Fitting a helical minibinder to an SRPBCC family protein

The surface covered by this binder ran along a target helix and across the loops and strands beside it. It offered a hydrophobic patch, a flat stretch of alanine and glycine, and acidic side chains at one end. The target was an SRPBCC family protein from Alphaproteobacteria, and the binder was a 76-residue minibinder. Every structure and binding effect here is a computed estimate, presumably reasonable but never measured.

Target sequence: MTTIQKTVRINADIDSVWAKISDTAGISNLIGFLASSVQNGDTRTCTLDQGGELVEKIISVDPKLKRVMYSITKSPLNMEFHAASMQVNETENGSELVWTVDLLPPESVEHMEPMLAGACADMETTLAS

Starting binder: DEKIEALEEAIEQVQFEIMMLKYGLKAFEFYAERNGLGEEEREEQRKAYESAIRMFEELLEMLKEELEKAEKEKQQ

The two are predicted to dock like this:
């Protein structure tokens, strides 16, 4: 299908997690395959640790919803469409991140899904620290 | 010029395949440990990932050598 959704449970309070997620320029501190991240206005450029780059547009940072929405506009995958959201929610024992990615063509899921899974594994730690 | 651009594009795609496999393996190991998957099952999947990674790393090196050769020929 064309949608990937991952949920990360985080052993930290929601305000701490939101501070990290809403710092969109600092995304490379959270995700291991990002070697660097530089943001100018709403354009975020990340370098990948194996080589290559992602260019992304930050669409919204909503502190009321505790939600960030962004889109990859240039990448090695050459997607027709990409939109993603990072929603932070409070849970009984901490926080959770719900990461939803919609993309085209559907074949791009094969490449994107493992990367998101790896990033979630990283963020279980880096969002809690 | 046309050849160089094609090689550069192929290199970028292979680099992404390697990254996808390495991070897929990381995710697999992380969740397998949590779900109590046995070491024999984990080793089988780990070997499959590692084999694919080696194959693409070898391809990447071949492409980089071809690119270097093409760049030298263009300069001569």
């Amino acid at each position: 299908m064309t949608t990937i959704q991952k949920t990360v449970r985080i052993n930290a309070d929601i305000d701490s997690v939101w501070a990290k997620i809403s710092d969109t320029a600092g995304i490379s501190n959270l995700i291991g395959f990002l070697a660097s991240s530089v943001q100018n206005g709403d354009t975020r450029t990340c370098t990948l640790d194996q080589g290559g780059e992602l260019v992304e547009k930050i669409i919204s940072v909503d502190p009321k919803l505790k939600r960030v929405m962004y889109s990859i506009t240039k990448s090695p995958l050459n997607m027709e469409f990409h939109a993603a959201s990072m929603q932070v929610n409070e849970t009984e024992n901490g926080s959770e991140l719900v990461w939803t990615v919609d993309l085209l063509p559907p074949e791009s899921v094969e490449h994107m899904e493992p990367m998101l899974a790896g990033a979630c594994a990283d963020m279980e730690t880096t969002l809690a620290s | 010029d046309e050849k160089i651009e094609a090689l550069e594009e192929a290199i970028e795609q292979v680099q992404f395949e390697i990254m996808m496999l390495k991070y897929g393996l990381k995710a697999f190991e992380f969740y397998a440990e949590r779900n109590g998957l046995g070491e024999e099952e984990r080793e089988e999947q780990r070997k499959a990932y590692e084999s694919a990674i080696r194959m693409f790393e070898e391809l990447l090196e071949m492409l980089k050598e071809e690119l270097e050769k093409a760049e030298k020929e263009k300069q001569q």

The binder engaged through its first helix. Its F16 lay against target L48, P76, L77, H111 and M115, with M19 covering target F33, L48, Q50 and M115. Binder Q15 met target Q50, while E17 and M20 gathered around target H111. Binder Y23 hydrogen bonded to target D49 and the backbone of G32 and F33. Farther along, A27 and F30 rested on the target helix, and K26 and R34 formed salt bridges with target D122 and E124, respectively. Each mutant was compared with the working design, meaning the best binder up to that point.

F16L+E17R+M20D+R34E came out behind in the prediction. No reliable bound arrangement emerged, so only the old contacts offered clues. The edits shrank the side chain in the hydrophobic patch, changed the charges around target H111 and replaced the positive partner of target E124 with an acid. Any of these could have contributed.

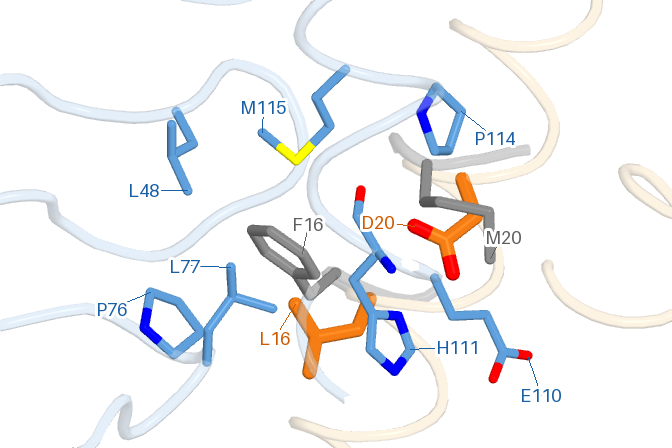
F16L and M20D are shown near target L48, P76, L77, H111 and M115, with old side chains gray, new ones orange and target residues blue. Here and below, any dashes link polar atoms that lie close in one sampled model; the text counts only contacts that most of the models share.

Q13L+K22M was predicted to be helpful. Binder Q13 had made no lasting contact, whereas leucine grazed target P76 and L77. At position 22, methionine settled against target Q50, which lysine had only brushed. Extra nonpolar contact at the rim plausibly explained the gain, and both edits entered the working design.

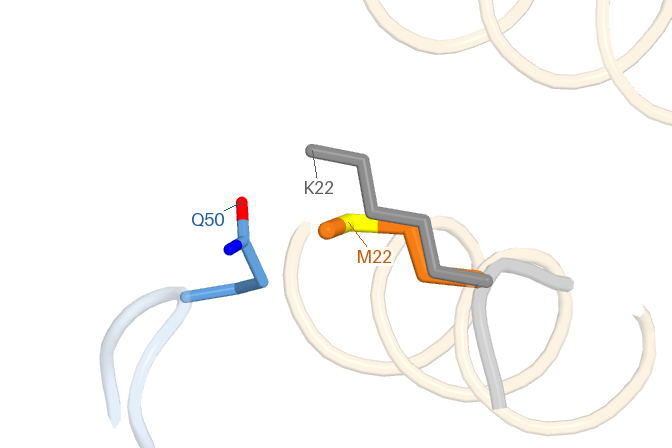
K22M is shown beside target Q50.

With L13M+M19S+F30Q+R34N, predicted binding was sharply reduced. Serine at 19 kept only target M115 from methionine's broad footprint, and asparagine at 34 gave up the salt bridge to target E124. Binder M13 did rest on target L77, and Q30 hydrogen bonded to target E124, but these gains apparently could not cover the losses.

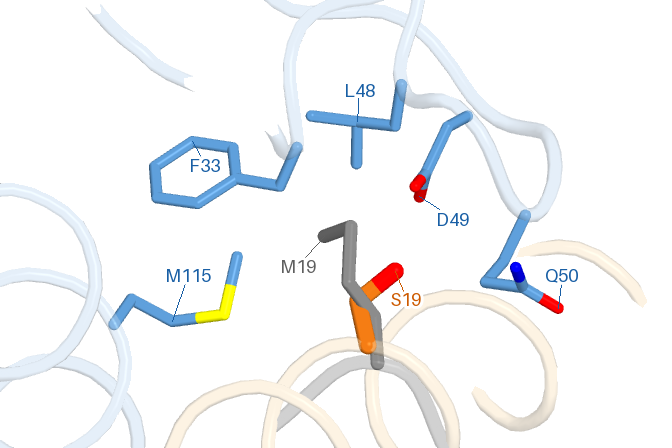
M19S is shown with target F33, L48, Q50 and M115.

A27L+Y31L+R34Q was strongly disfavored by the calculation, which could not place the binder with confidence. Binder A27 had sat directly against target A117, where leucine may have been too bulky. Binder Y31 had only skimmed the target, while glutamine at 34 removed the charge that paired with target E124.

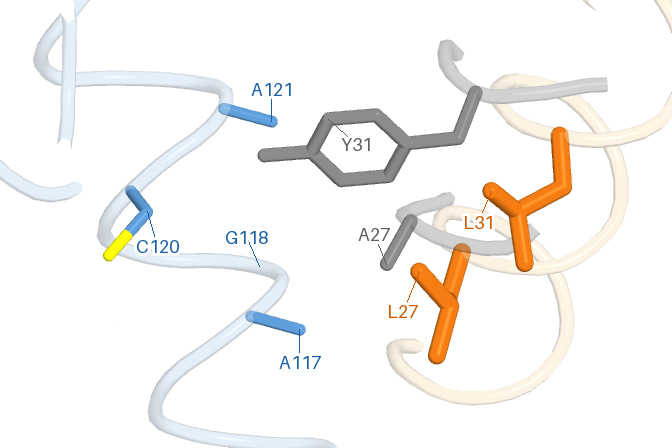
A27L and Y31L are shown opposite target A117, G118, C120 and A121.

Y23A+A27G+F30N came out ahead in the prediction and became the working design. Alanine at 23 surrendered tyrosine's hydrogen bonds but still touched target F33, and G27 lay lightly over target A117 and G118. Binder N30 kept the contact with target A121 and added a hydrogen bond to E124. The unedited binder K26 now lay along target G118, A121 and D122, suggesting that smaller side chains let the two helices fit more closely.

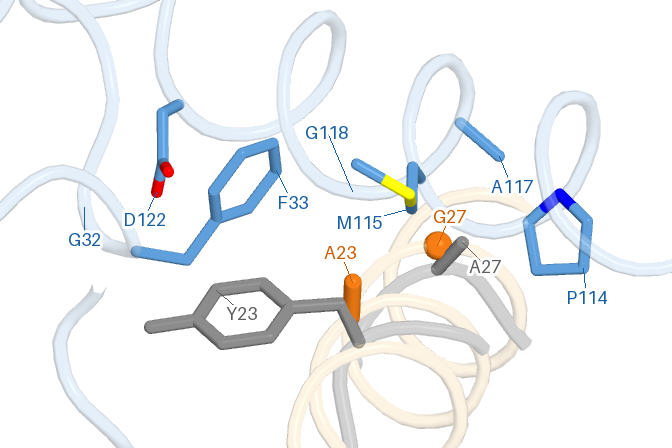
Y23A and A27G are shown with target G32, F33, A117 and G118.

E12D+Q15G+E17L+I18V was predicted to be harmful. Binder Q15 had lain on target Q50 and G51 and hydrogen bonded to the Q50 backbone, and glycine retained almost none of this. Glycine also tends to destabilize helices. Leucine at 17 lost the hydrogen bond to target H111, whereas D12 stayed peripheral and V18 preserved the contact with target Q50.

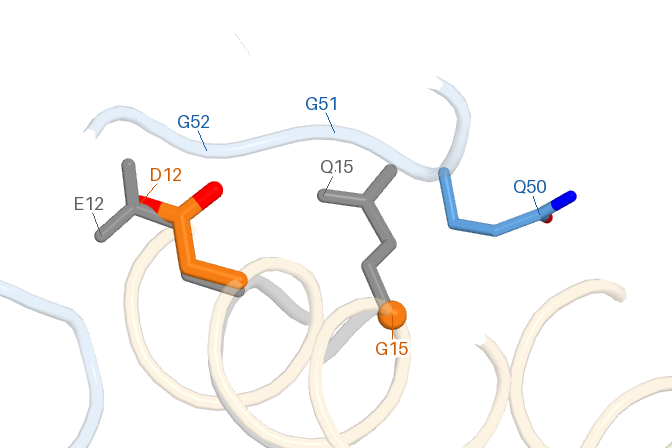
Q15G and E12D are shown near target Q50, G51 and G52.

L13R+Q15L+I18K+N30D fell far behind in the prediction. Leucine at 15 could not make glutamine's hydrogen bond to the target backbone, although binder K18 formed one with target Q50. Aspartate at 30 put a negative charge beside target E124, probably turning an attraction into a repulsion. Position 13 remained in only glancing contact with target P76.

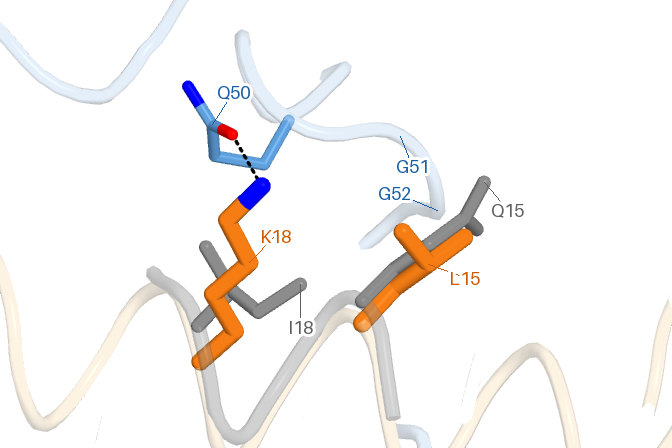
Q15L and I18K are shown alongside target Q50, G51 and G52.

A23V+R34K was predicted to be very harmful. Lysine preserved the salt bridge to target E124, which pointed suspicion at valine. It reached target M115 and G118 as well as F33, but contacts loosened at binder positions 15 to 17. A branched side chain here may have wedged the helix out of its preferred position, despite touching more of the target locally.

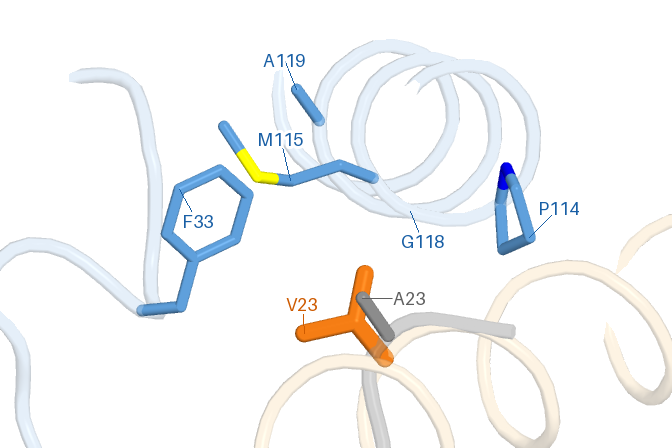
A23V is shown among target F33, P114, M115, G118 and A119.

The calculation heavily disfavored G24F+G27S and gave no dependable complex. The two binder glycines had been just within reach of the target helix, G24 at P114 and G27 at A117 and G118. Such light contact need not mean there is a cavity to fill, and the added side chains may simply have held the helices apart.

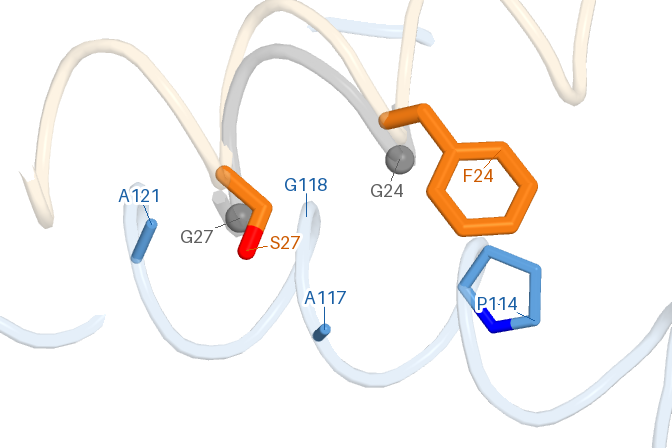
G24F and G27S are shown facing target P114, A117, G118 and A121.

E12K+L13Y+M19L+A23G greatly reduced predicted binding. Leucine at 19 kept target L48 and Q50 but lost F33 and M115. Glycine at 23 also let go of target F33, making a backbone hydrogen bond with G118 instead. Binder K12 remained marginal and Y13 found no stable partner, so uncovering the hydrophobic target pair F33 and M115 was a plausible cause.

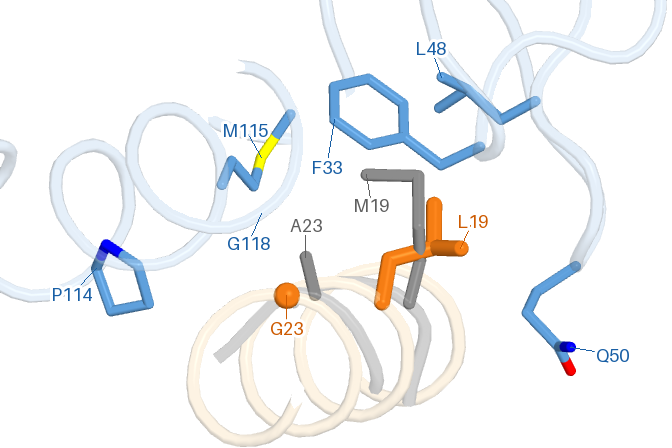
M19L and A23G are shown with target F33, L48, Q50, M115 and G118.

E12Y+L13W+A23Y came out far behind in the prediction. Binder Y12 gained contacts with target G52, P76 and the E53 backbone, and Y23 recovered its hydrogen bonds to target G32 and F33. However, W13 made no lasting contact, binder Q15 slipped off target G51, and I18 left target Q50. The large rings may have shifted the helix, though the contacts did not readily explain so large a drop.

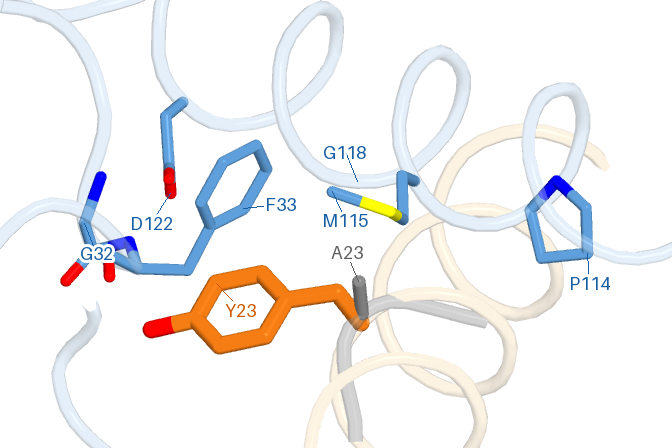
A23Y is shown near target G32, F33, M115 and G118.

I18V+M19T+M20E+G38P improved predicted binding, and all four edits joined the working design. Threonine at 19 released target L48 and Q50 but held F33 and M115, and binder A23 now reached target M115 too. Glutamate at 20 kept methionine's contacts with target H111 and P114 and added a hydrogen bond to H111, seemingly taking over as binder F16 and E17 left that histidine. Binder V18 still met target Q50. P38 sat in a binder loop off the interface, so any effect from it was presumably indirect.

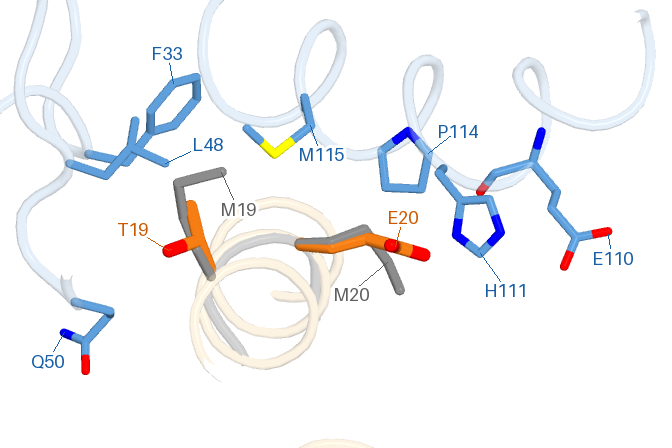
M19T and M20E are shown with target F33, L48, Q50, H111, P114 and M115.

E12D+Y31M+Q75N was predicted to be severely harmful, and the binder's placement became uncertain. Of the three original residues, only E12 had a steady target contact, with P76. The contacts did not explain this result. Binder Y31 might have supported the binder's own fold, but that remained a guess.

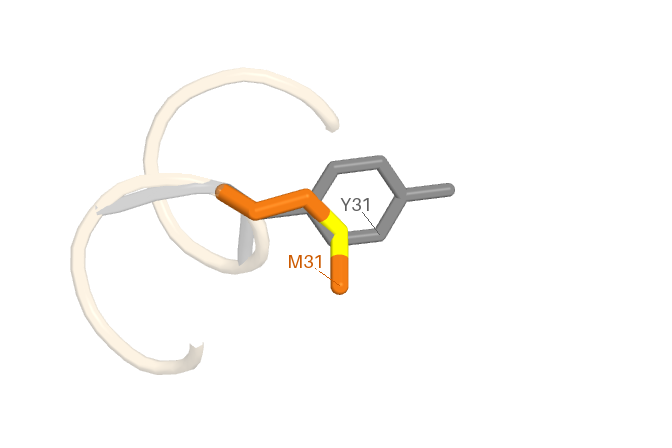
Y31M is shown with the mutant laid onto the working design's pose and no target residue near enough to draw.

F16Y+E20Q+G27N+N30D was strongly disfavored by the calculation, leaving no trustworthy arrangement to inspect. Judging from the old contacts, tyrosine brought a hydroxyl into the hydrophobic patch, asparagine added bulk opposite target A117 and G118, and aspartate brought like charge toward target E124. The partner of target H111 also lost its charge. These effects could not be separated.

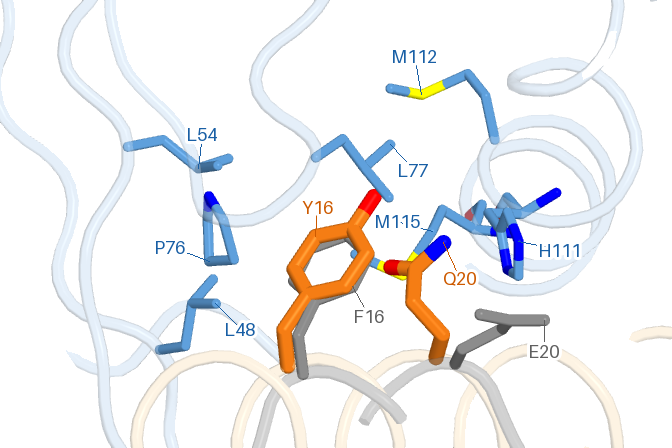
F16Y and E20Q are overlaid on the working design's pose near target L48, L54, P76, L77, H111 and M115.

E12D+R34K+E66M left predicted binding essentially unchanged and was not carried forward. Lysine maintained the salt bridge to target E124, aspartate at 12 made lighter contact with target P76, and position 66 on the binder's second helix stayed off the interface. This tolerance made A23V the likelier culprit in A23V+R34K, and E12D an unlikely one in E12D+Y31M+Q75N.

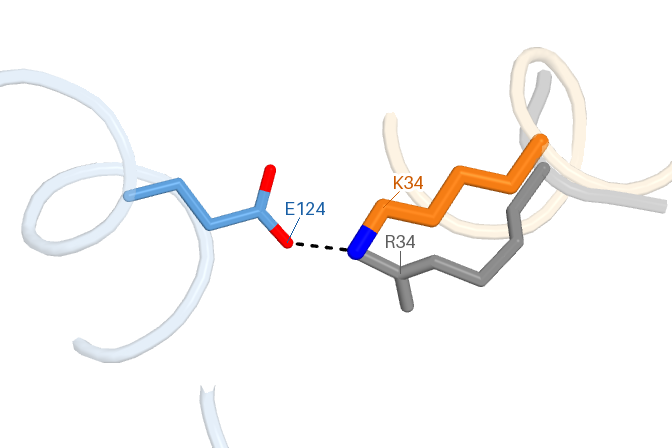
R34K is shown beside target E124.

E20N+K26R+N30L came out behind in the prediction. Asparagine at 20 hydrogen bonded to the backbone of target E110 and M115 instead of to H111, and R26 kept the salt bridge to target D122. Leucine at 30 still touched target A121 but could not hydrogen bond to E124, and binder T19 lost target M115. Those losses may have outweighed the new bonds.

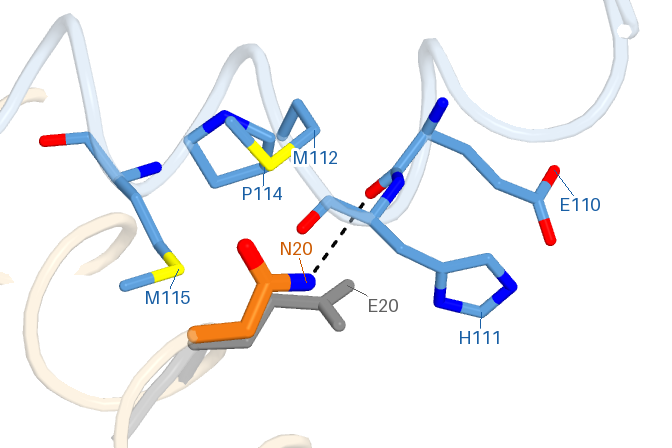
E20N is shown with target E110, H111, P114 and M115.

For F16I+A23K, predicted binding was much reduced, with no convincing docked structure. Isoleucine probably could not match the reach of the phenyl ring across target L48, P76, L77 and M115. Lysine, meanwhile, put a long charged chain where alanine had nestled against target F33 and M115. Either edit might have been enough.

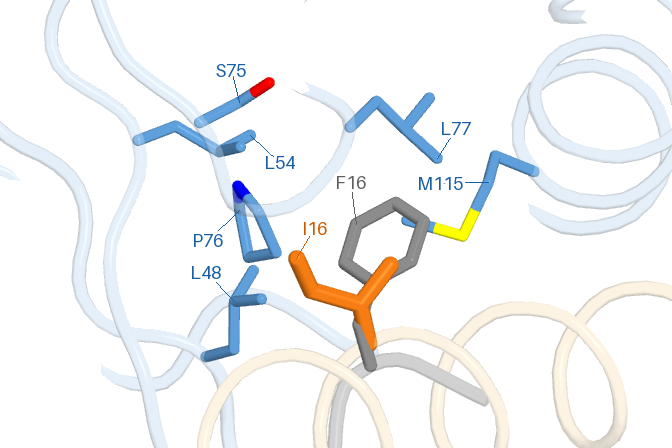
F16I is overlaid on the working design's pose among target L48, L54, P76, L77 and M115.

The best design overall therefore carried Q13L+I18V+M19T+M20E+K22M+Y23A+A27G+F30N+G38P. It came out far ahead of the starting binder in the prediction, with a confidently modelled interface.

Final binder: DEKIEALEEAIELVQFEVTELMAGLKGFENYAERNGLPEEEREEQRKAYESAIRMFEELLEMLKEELEKAEKEKQQ

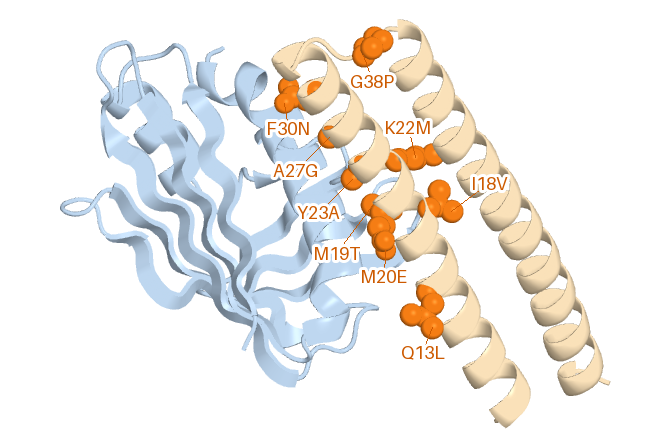
The whole final complex is shown with the target pale blue, the binder pale orange and side chains that differ from the start as orange spheres.

For this target, the predictions favored a helix with an aromatic anchor, a low-profile middle and a polar end, although the edits came in groups and individual roles remained inferences. Binder F16 anchored the patch formed by target L48, P76, L77 and M115, while T19 and A23 covered target F33 and M115. Around them, binder L13 met target P76, Q15, V18 and M22 lined target Q50 and G51, and E20 hydrogen bonded to target H111. Small residues suited the middle, with alanine at 23 and glycine at 24 and 27. The target's acidic end was best matched by a positive residue at binder position 26 for D122, and by asparagine at 30 plus arginine or lysine at 34 for E124.

The predictions disfavored mutants that replaced binder F16, added bulk to the small residues at 23, 24 or 27, uncovered target F33, or put an acid beside target E124. Extra contacts from larger side chains were no guarantee of better predicted binding, and a close fit along the whole helix appeared to matter more.